Single and paired changes in a minibinder designed against a gammaproteobacterial orphan protein

The target was an orphan protein from Gammaproteobacteria, or possibly one domain of it.

Target sequence: MNNYRVLFEFERPWFVSDLTTSKVSADGDLKLWFQVEYNDACKSIEIEGLDDLDLVSNLLQSEKVIISEELNTQRDFGTIRVECWVNGSYSEFWCSKAEL

Starting binder sequence: QHFNTRAEYVAGAKAAFRKAHKLYLEVKKDPKGARAKYEAFKRHFKETERIFRELLRKYAGEDPHADDINEVREAYPDGLYQRRFKRQVIAAQ

Structure prediction before any mutation:
Amino acid sequence: MNNYRVLFEFERPWFVSDLTTSKVSADGDLKLWFQVEYNDACKSIEIEGLDDLDLVSNLLQSEKVIISEELNTQRDFGTIRVECWVNGSYSEFWCSKAEL
Amino acid sequence: QHFNTRAEYVAGAKAAFRKAHKLYLEVKKDPKGARAKYEAFKRHFKETERIFRELLRKYAGEDPHADDINEVREAYPDGLYQRRFKRQVIAAQ
């Protein structure tokens, strides 16, 4: 699929300066909020419904991240793609929701 | 299963997906035993995920959207596919 809308992205020299995970119940979706920072600027995003918790470690180590939403799909879940580069190695993860 | 080359990972991911897809088609054609087939589908789909993520980690860094990688990605992951299978299993109960 070639139809994606970028919601959030960063690359070096921006870095993850804060990251929080939470759940509202034992069976609830995992929420992940994080902030990136460069000089005095910062920006943040919350995502939830992760398919792989390795996303957390990848975000903390990434030199480049792109978070995008798949457009023109019949899916109503798993439409958020998080792409991470860690020391040149690429990983991608899928999530249910993203909110700026 | 362990693979050693990019082509082996691509072929392995496709093979695991075909096993999952076969189960989907079997239930669509004949719902007898749908629950057991859905459980087997989930295992093969998880194996597809494992192989694809290793393919990405090892070989996709310079071009994550190369044609051979996209062939695997377009076959997987498709959450709609899993959702359609689940609906068929529920309907067969």

All structures and outcomes described here came from computational prediction, not from laboratory measurement.

The first design carried the binder change A60V and was predicted to bind much more weakly than the starting design. A60 sat in a loop, with its methyl group against Y90 on a target strand. With valine there, the binder could not be placed reliably on the target, suggesting that the site had little room for a branched side chain.

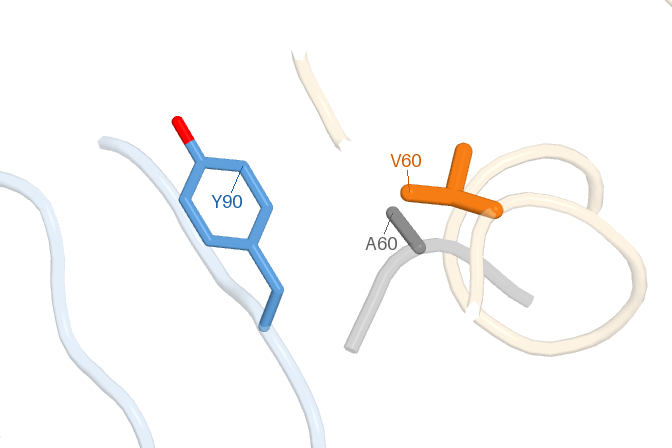
A60V is shown beside target Y90, with the old side chain in gray, the new one in orange and the target in blue. In every panel, a dashed line is a polar contact in that particular model; the text follows the consensus of the predictions, so the two can differ.

A60I was also predicted to be strongly deleterious. The alanine contact with target Y90 gave way to an uncertain complex. Isoleucine offers an aromatic ring more hydrophobic surface than alanine does, but its bulk probably outweighed that advantage.

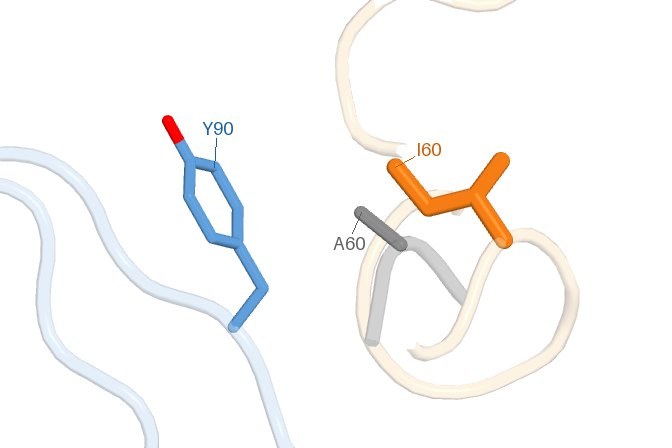
A60I is shown with target Y90.

A60N was predicted to impair binding severely. Asparagine is polar and does not branch next to the backbone, yet it too left no dependable arrangement against target Y90. Size was the simplest explanation common to all three replacements, and alanine was retained.

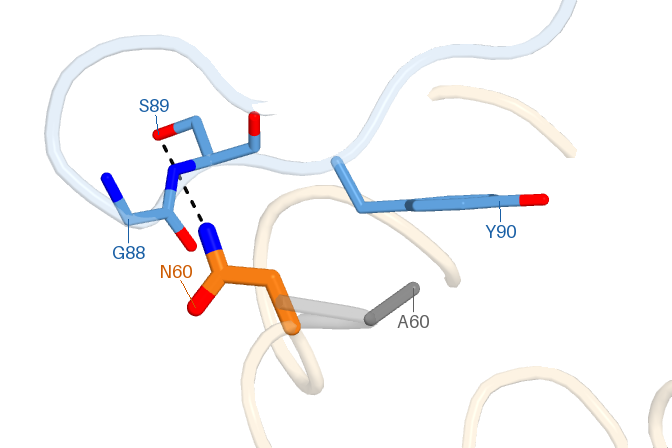
A60N is shown with target G88, S89 and Y90.

Further along the same binder loop, P64Q was predicted to weaken binding greatly. P64 had also rested on target Y90, and the glutamine design had no well-defined binding mode. Proline both stacks well on aromatic rings and restrains the backbone, and a flexible amide may have served neither purpose.

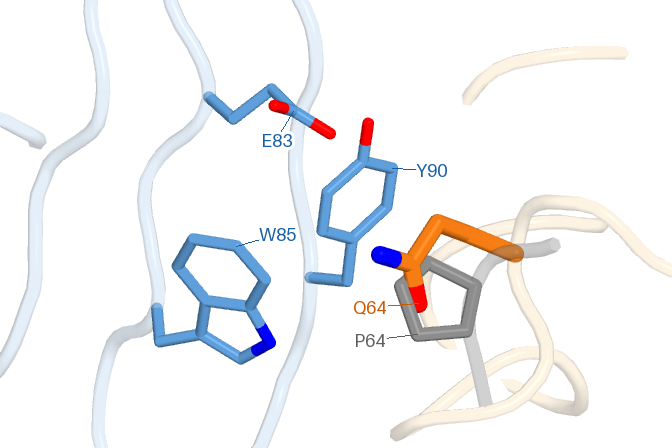
P64Q is shown with target E83, W85 and Y90.

In helix 3 of the binder, R73I was predicted to be highly deleterious. R73 had formed a salt bridge with E92 on a target strand, whereas the isoleucine design could not be positioned with confidence. A shorter, nonpolar side chain may have been a poor neighbor for that carboxylate.

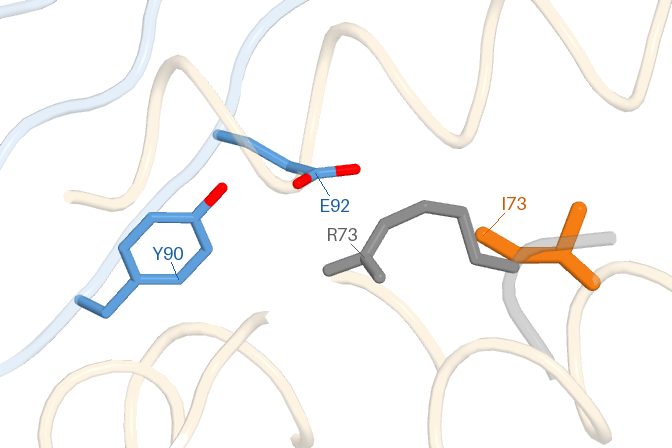
R73I, overlaid on the earlier pose, is shown with target Y90 and E92.

Reversing the charge with R73E was predicted to be roughly neutral, and the change was not kept. The salt bridge was replaced by a close approach of two negative groups, binder E73 and target E92. The binder shifted, bringing its P64 against target W85 while its R53 stopped packing on target D52. The salt bridge was therefore dispensable in this model. Position 73 may have needed a long, polar side chain more than a particular charge.

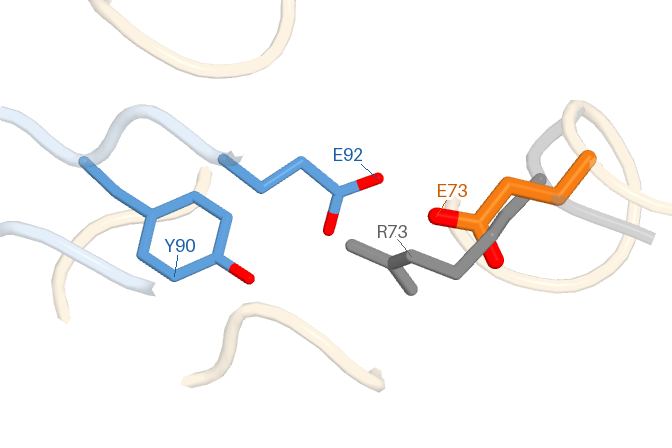
R73E is shown with target Y90 and E92.

The pair R53K and A60K was predicted to bind far more weakly than the best design so far, which was still the starting one. R53, in helix 2, had packed against target D52 and formed a salt bridge with it, while A60 had touched target Y90. No reliable complex emerged with the two lysines. R53K preserved the charge, and A60K added bulk where larger residues had already fared poorly, but their effects could not be separated.

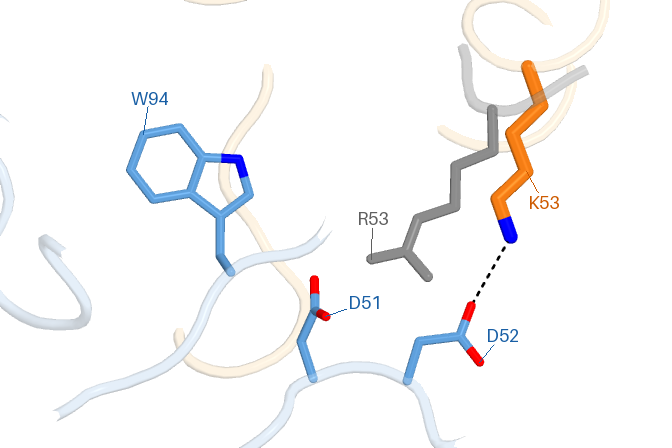
R53K is shown with target D51, D52 and W94.

P64L was predicted to impair binding sharply. Leucine kept the position nonpolar, but the proline contact with target Y90 was not replaced by any trustworthy arrangement. Since polar and hydrophobic replacements had behaved alike, the compact ring or the backbone restraint of proline was probably what mattered.

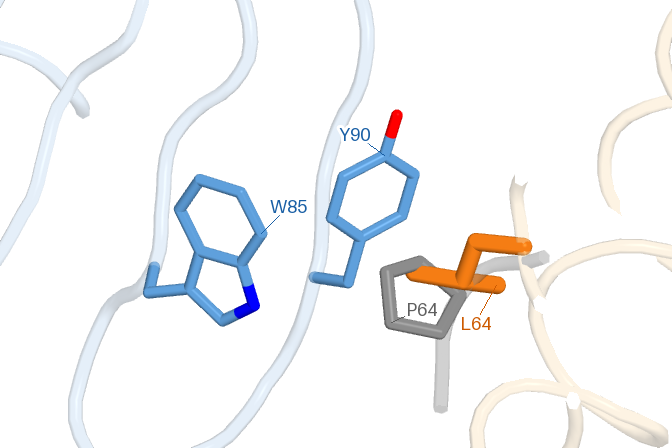
P64L is shown with target W85 and Y90.

A large loss of binding was predicted for L56R. L56, in helix 2, had lain against target Y90 and E92, and with arginine the placement of the binder became uncertain. Although arginine could in principle pair with E92, this site appeared to suit a hydrophobic side chain lying on the strand better than a long, charged one.

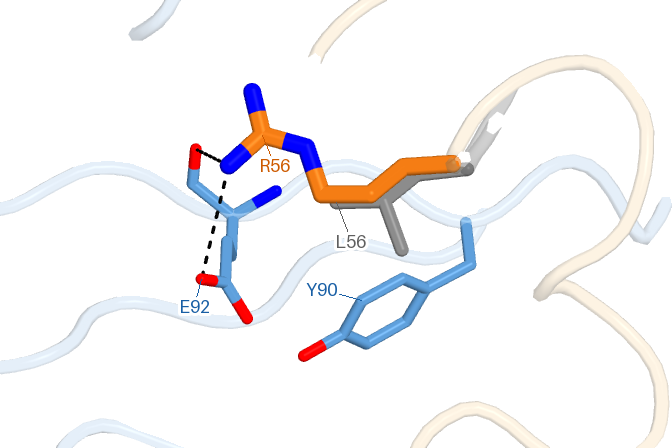
L56R is shown with target Y90 and E92.

L80V, in helix 3, was predicted to leave binding essentially unchanged. The leucine had only grazed target F77, whereas the valine packed against R75 and G78 in the same target loop. The new contacts brought no evident advantage, and leucine was retained.

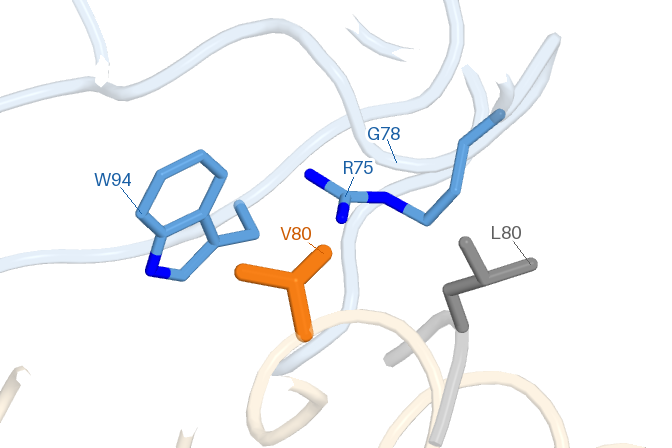
L80V is shown with target R75, G78 and W94, with the earlier binder overlaid on the new pose.

Together, R73L and L80W were predicted to be strongly deleterious. The pair removed the salt bridge to target E92 and put a large indole where leucine had lightly touched target F77, and the resulting complex was poorly defined. The nonpolar residue at 73 recalled R73I, although a contribution from the tryptophan could not be excluded.

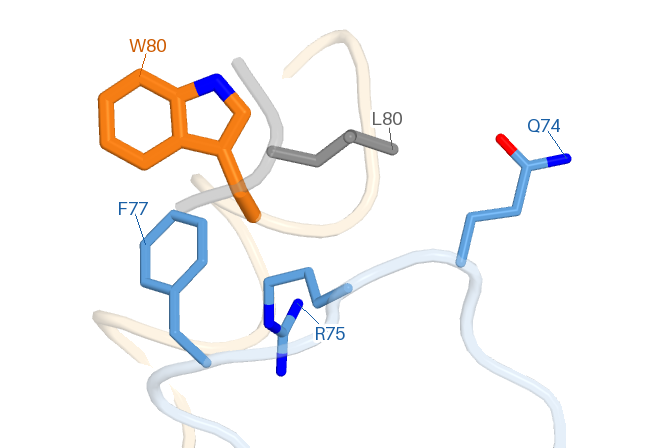
L80W, overlaid on the earlier pose, is shown with target Q74, R75 and F77.

The combination of R57Q and A60G was predicted to improve binding, and it became the best design so far. R57, in helix 2, had made only glancing contact with target S89 and Y90. Q57 formed a backbone hydrogen bond to S89 and a main-chain to main-chain hydrogen bond with Y90, while G60 kept little of the alanine's contact with Y90. Elsewhere, binder P64 gained packing on target W85 and binder L80 on target Q74, and binder R53 lost its packing on target D52.

Removing the methyl group may have let the binder backbone approach the target strand more closely, which would fit the poor results for larger residues at 60. Neither change was tested alone, so the gain belonged to the pair, and both were carried forward.

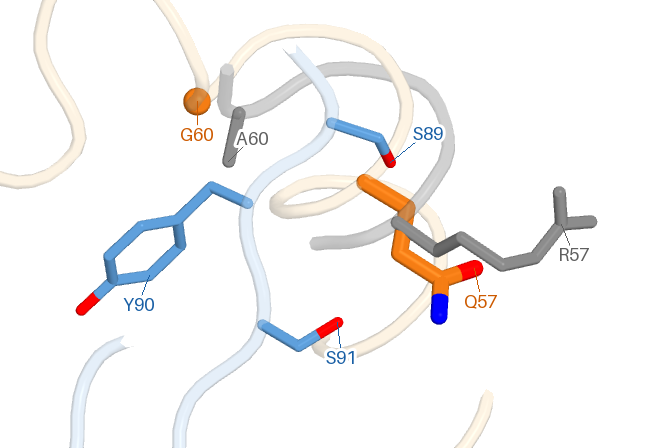
R57Q and A60G are shown with target S89, Y90 and S91.

On this new background, G60D with L80V was predicted to weaken binding drastically. G60 had just brushed target Y90, and L80 had packed on target Q74 and R75, but the altered binder found no convincing position. Because L80V had been neutral in the starting design, the aspartate was the likelier cause, again through crowding near Y90.

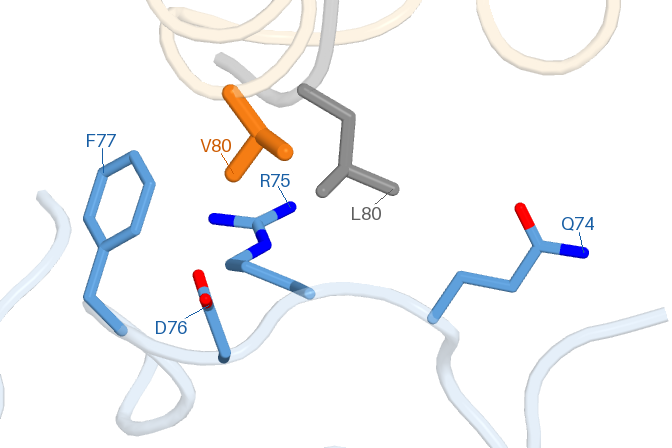
L80V, overlaid on the earlier pose, is shown with target Q74, R75, D76 and F77.

R73P was predicted to bind much more weakly than the best design so far. The arginine had still been paired with target E92, and its replacement left the complex unresolved. Proline supplies no long, polar side chain, and it may also have distorted helix 3.

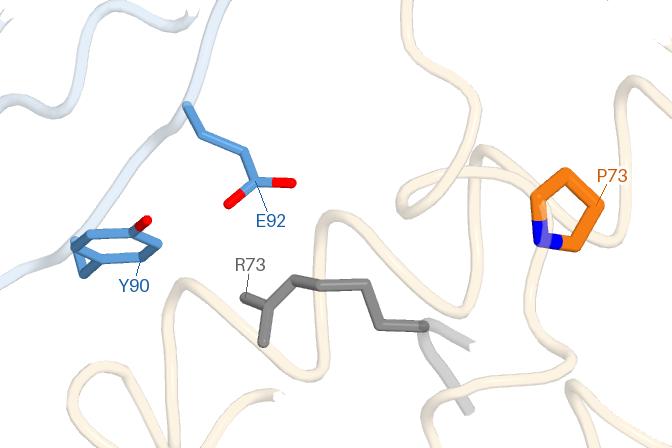
R73P, overlaid on the earlier pose, is shown with target Y90 and E92.

R73L, this time alone, was predicted to impair binding greatly. The salt bridge to target E92 was again lost, with no credible binding mode in its place. Leucine is readily accommodated in helices, so lost polarity explained the pattern at 73 better than helix disruption did. This change might also have sufficed to cause the earlier result with L80W.

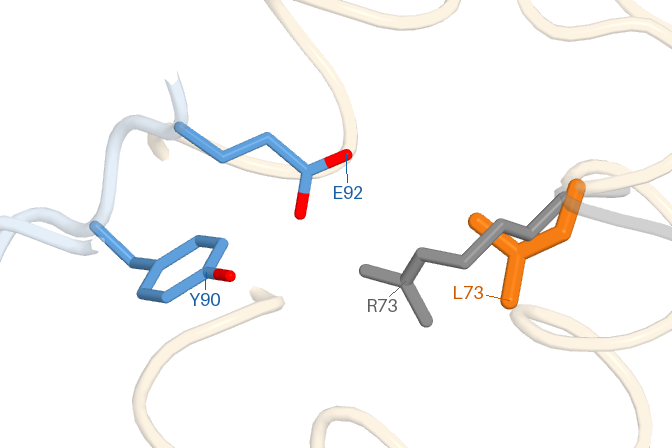
R73L, overlaid on the earlier pose, is shown with target Y90 and E92.

H65D, in the binder loop, was predicted to strengthen binding and was carried forward. The histidine had been hydrogen-bonded to target E83. The aspartate instead formed a salt bridge with R81 on the same target strand, although it also lay near the negative charge of E83. The binder shifted, and its L80 lost contact with target Q74. Pairing with the arginine apparently outweighed these costs.

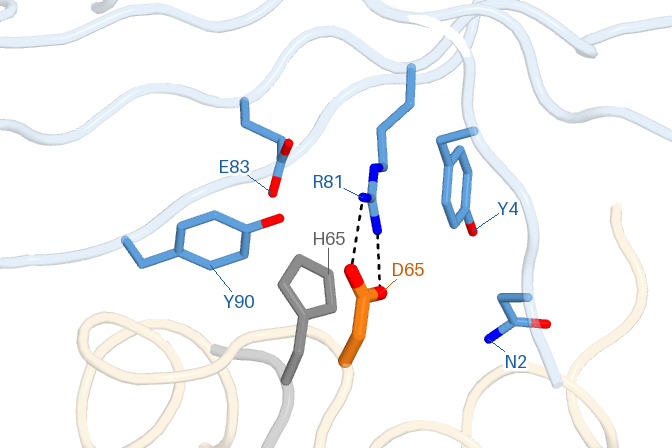
H65D is shown with target N2, Y4, R81, E83 and Y90.

P77R, in helix 3, was predicted to be strongly beneficial and gave a new best design so far. The proline had made no consistent contact with the target. The arginine formed a salt bridge with target E70, packed against target R75 and W94, and hydrogen-bonded to the backbone of target G78. Its length and guanidinium group probably allowed it to serve all these partners, despite the nearby positive charge of R75. Removing a proline may also have helped the helix.

The binder again moved on the target. Its F52 now packed on target E92 and its R73 on target W94, and its D65 was no longer close to target E83. One potentially unfavorable contact appeared, between binder E49 and target D52.

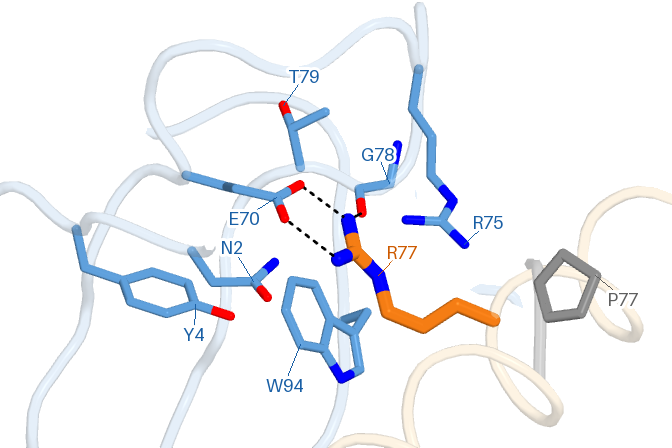
P77R is shown with target N2, Y4, E70, R75, G78, T79 and W94.

D65L with E74I was predicted to bind far more weakly than the best design so far. D65 had formed a salt bridge with target R81. E74, in helix 3, had formed both a salt bridge and a backbone hydrogen bond with target R75, while lying near the like charge of target E70. L65 and I74 made only marginal contact with the respective arginines. The loss of these polar pairings probably outweighed any relief of repulsion from E70, but the share of each change was unknown.

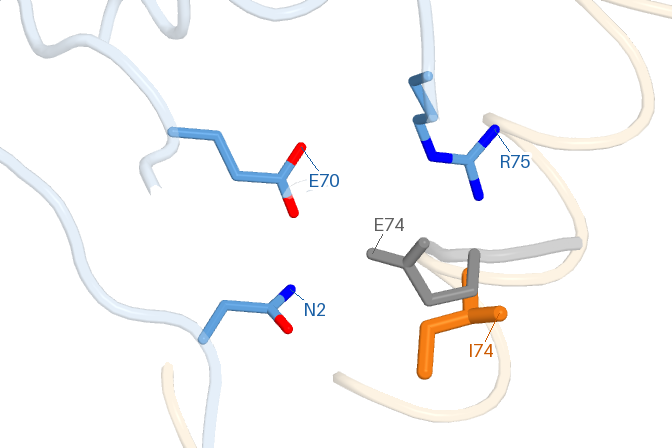
E74I is shown with target N2, E70 and R75.

E49L with D65I was predicted to be deleterious, though more moderately, and was not kept. E49, in helix 2, had sat near the negative charges of target D52 and D54, and L49 packed on D52 instead. I65 gave up the salt bridge to target R81 and made no lasting contact. Binder R53 gained packing on target F93 and binder Y76 on target W94, while binder R73 was no longer near the positive charge of target R81. These apparent gains did not compensate. The lost salt bridge at 65 was a plausible cause, shared with the preceding design, but E49L was never assessed alone.

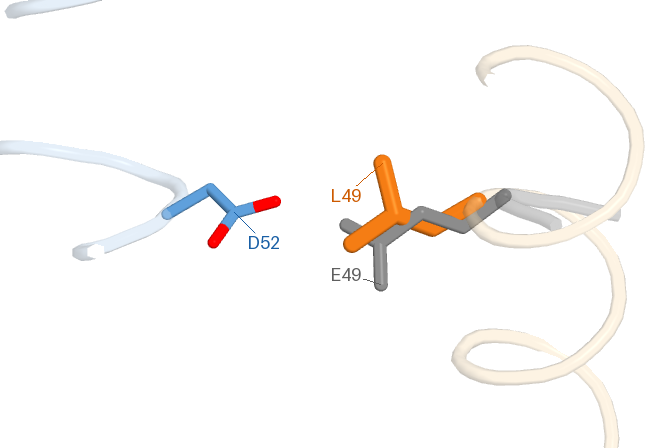
E49L is shown with target D52.

The best design overall carried R57Q, A60G, H65D and P77R. It was predicted to bind much more tightly than the starting design, and its interface was modelled with confidence.

Final binder sequence: QHFNTRAEYVAGAKAAFRKAHKLYLEVKKDPKGARAKYEAFKRHFKETERIFRELLQKYGGEDPDADDINEVREAYRDGLYQRRFKRQVIAAQ

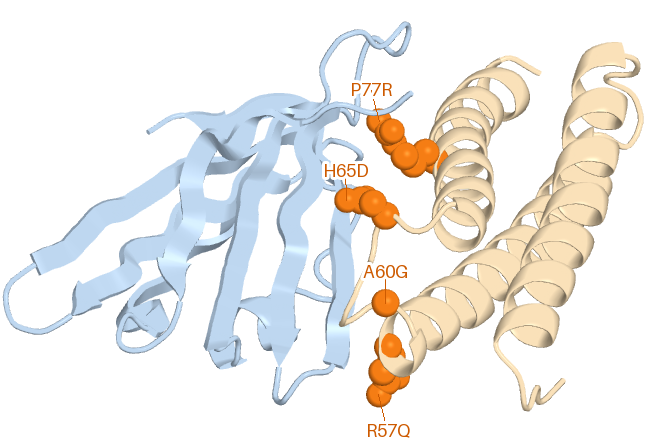
The final complex is shown with the target in pale blue, the binder in pale orange and the side chains that differ from the start as orange spheres.

The predictions favored a close fit to the target strands around W85, Y90 and E92. On the binder, this meant hydrophobic leucine at 56, proline at 64 and a very small residue at 60, preferably glycine together with glutamine at 57. Backbone hydrogen bonds from binder Q57 to target Y90 and from binder G61 to target W85 accompanied this packing.

Around that patch, the predictions favored complementary charges. Binder position 65 was best served by aspartate facing target R81, and position 77 by arginine reaching target E70, G78 and W94. Position 73 needed a long, polar side chain beside target E92, with arginine and glutamate comparable in the starting design. Target R75 was met by binder E74 and D78, target D54 by binder K46 and R53, and target D51 by binder R83 and R84, although none of these pairings was tested in isolation.

The predictions argued against anything larger than alanine at binder position 60, glutamine or leucine at 64, arginine at 56 and nonpolar residues at 73. They also disfavored combinations that traded the acidic residues facing target R81 and R75 for hydrophobic ones, even when doing so removed a nearby like charge.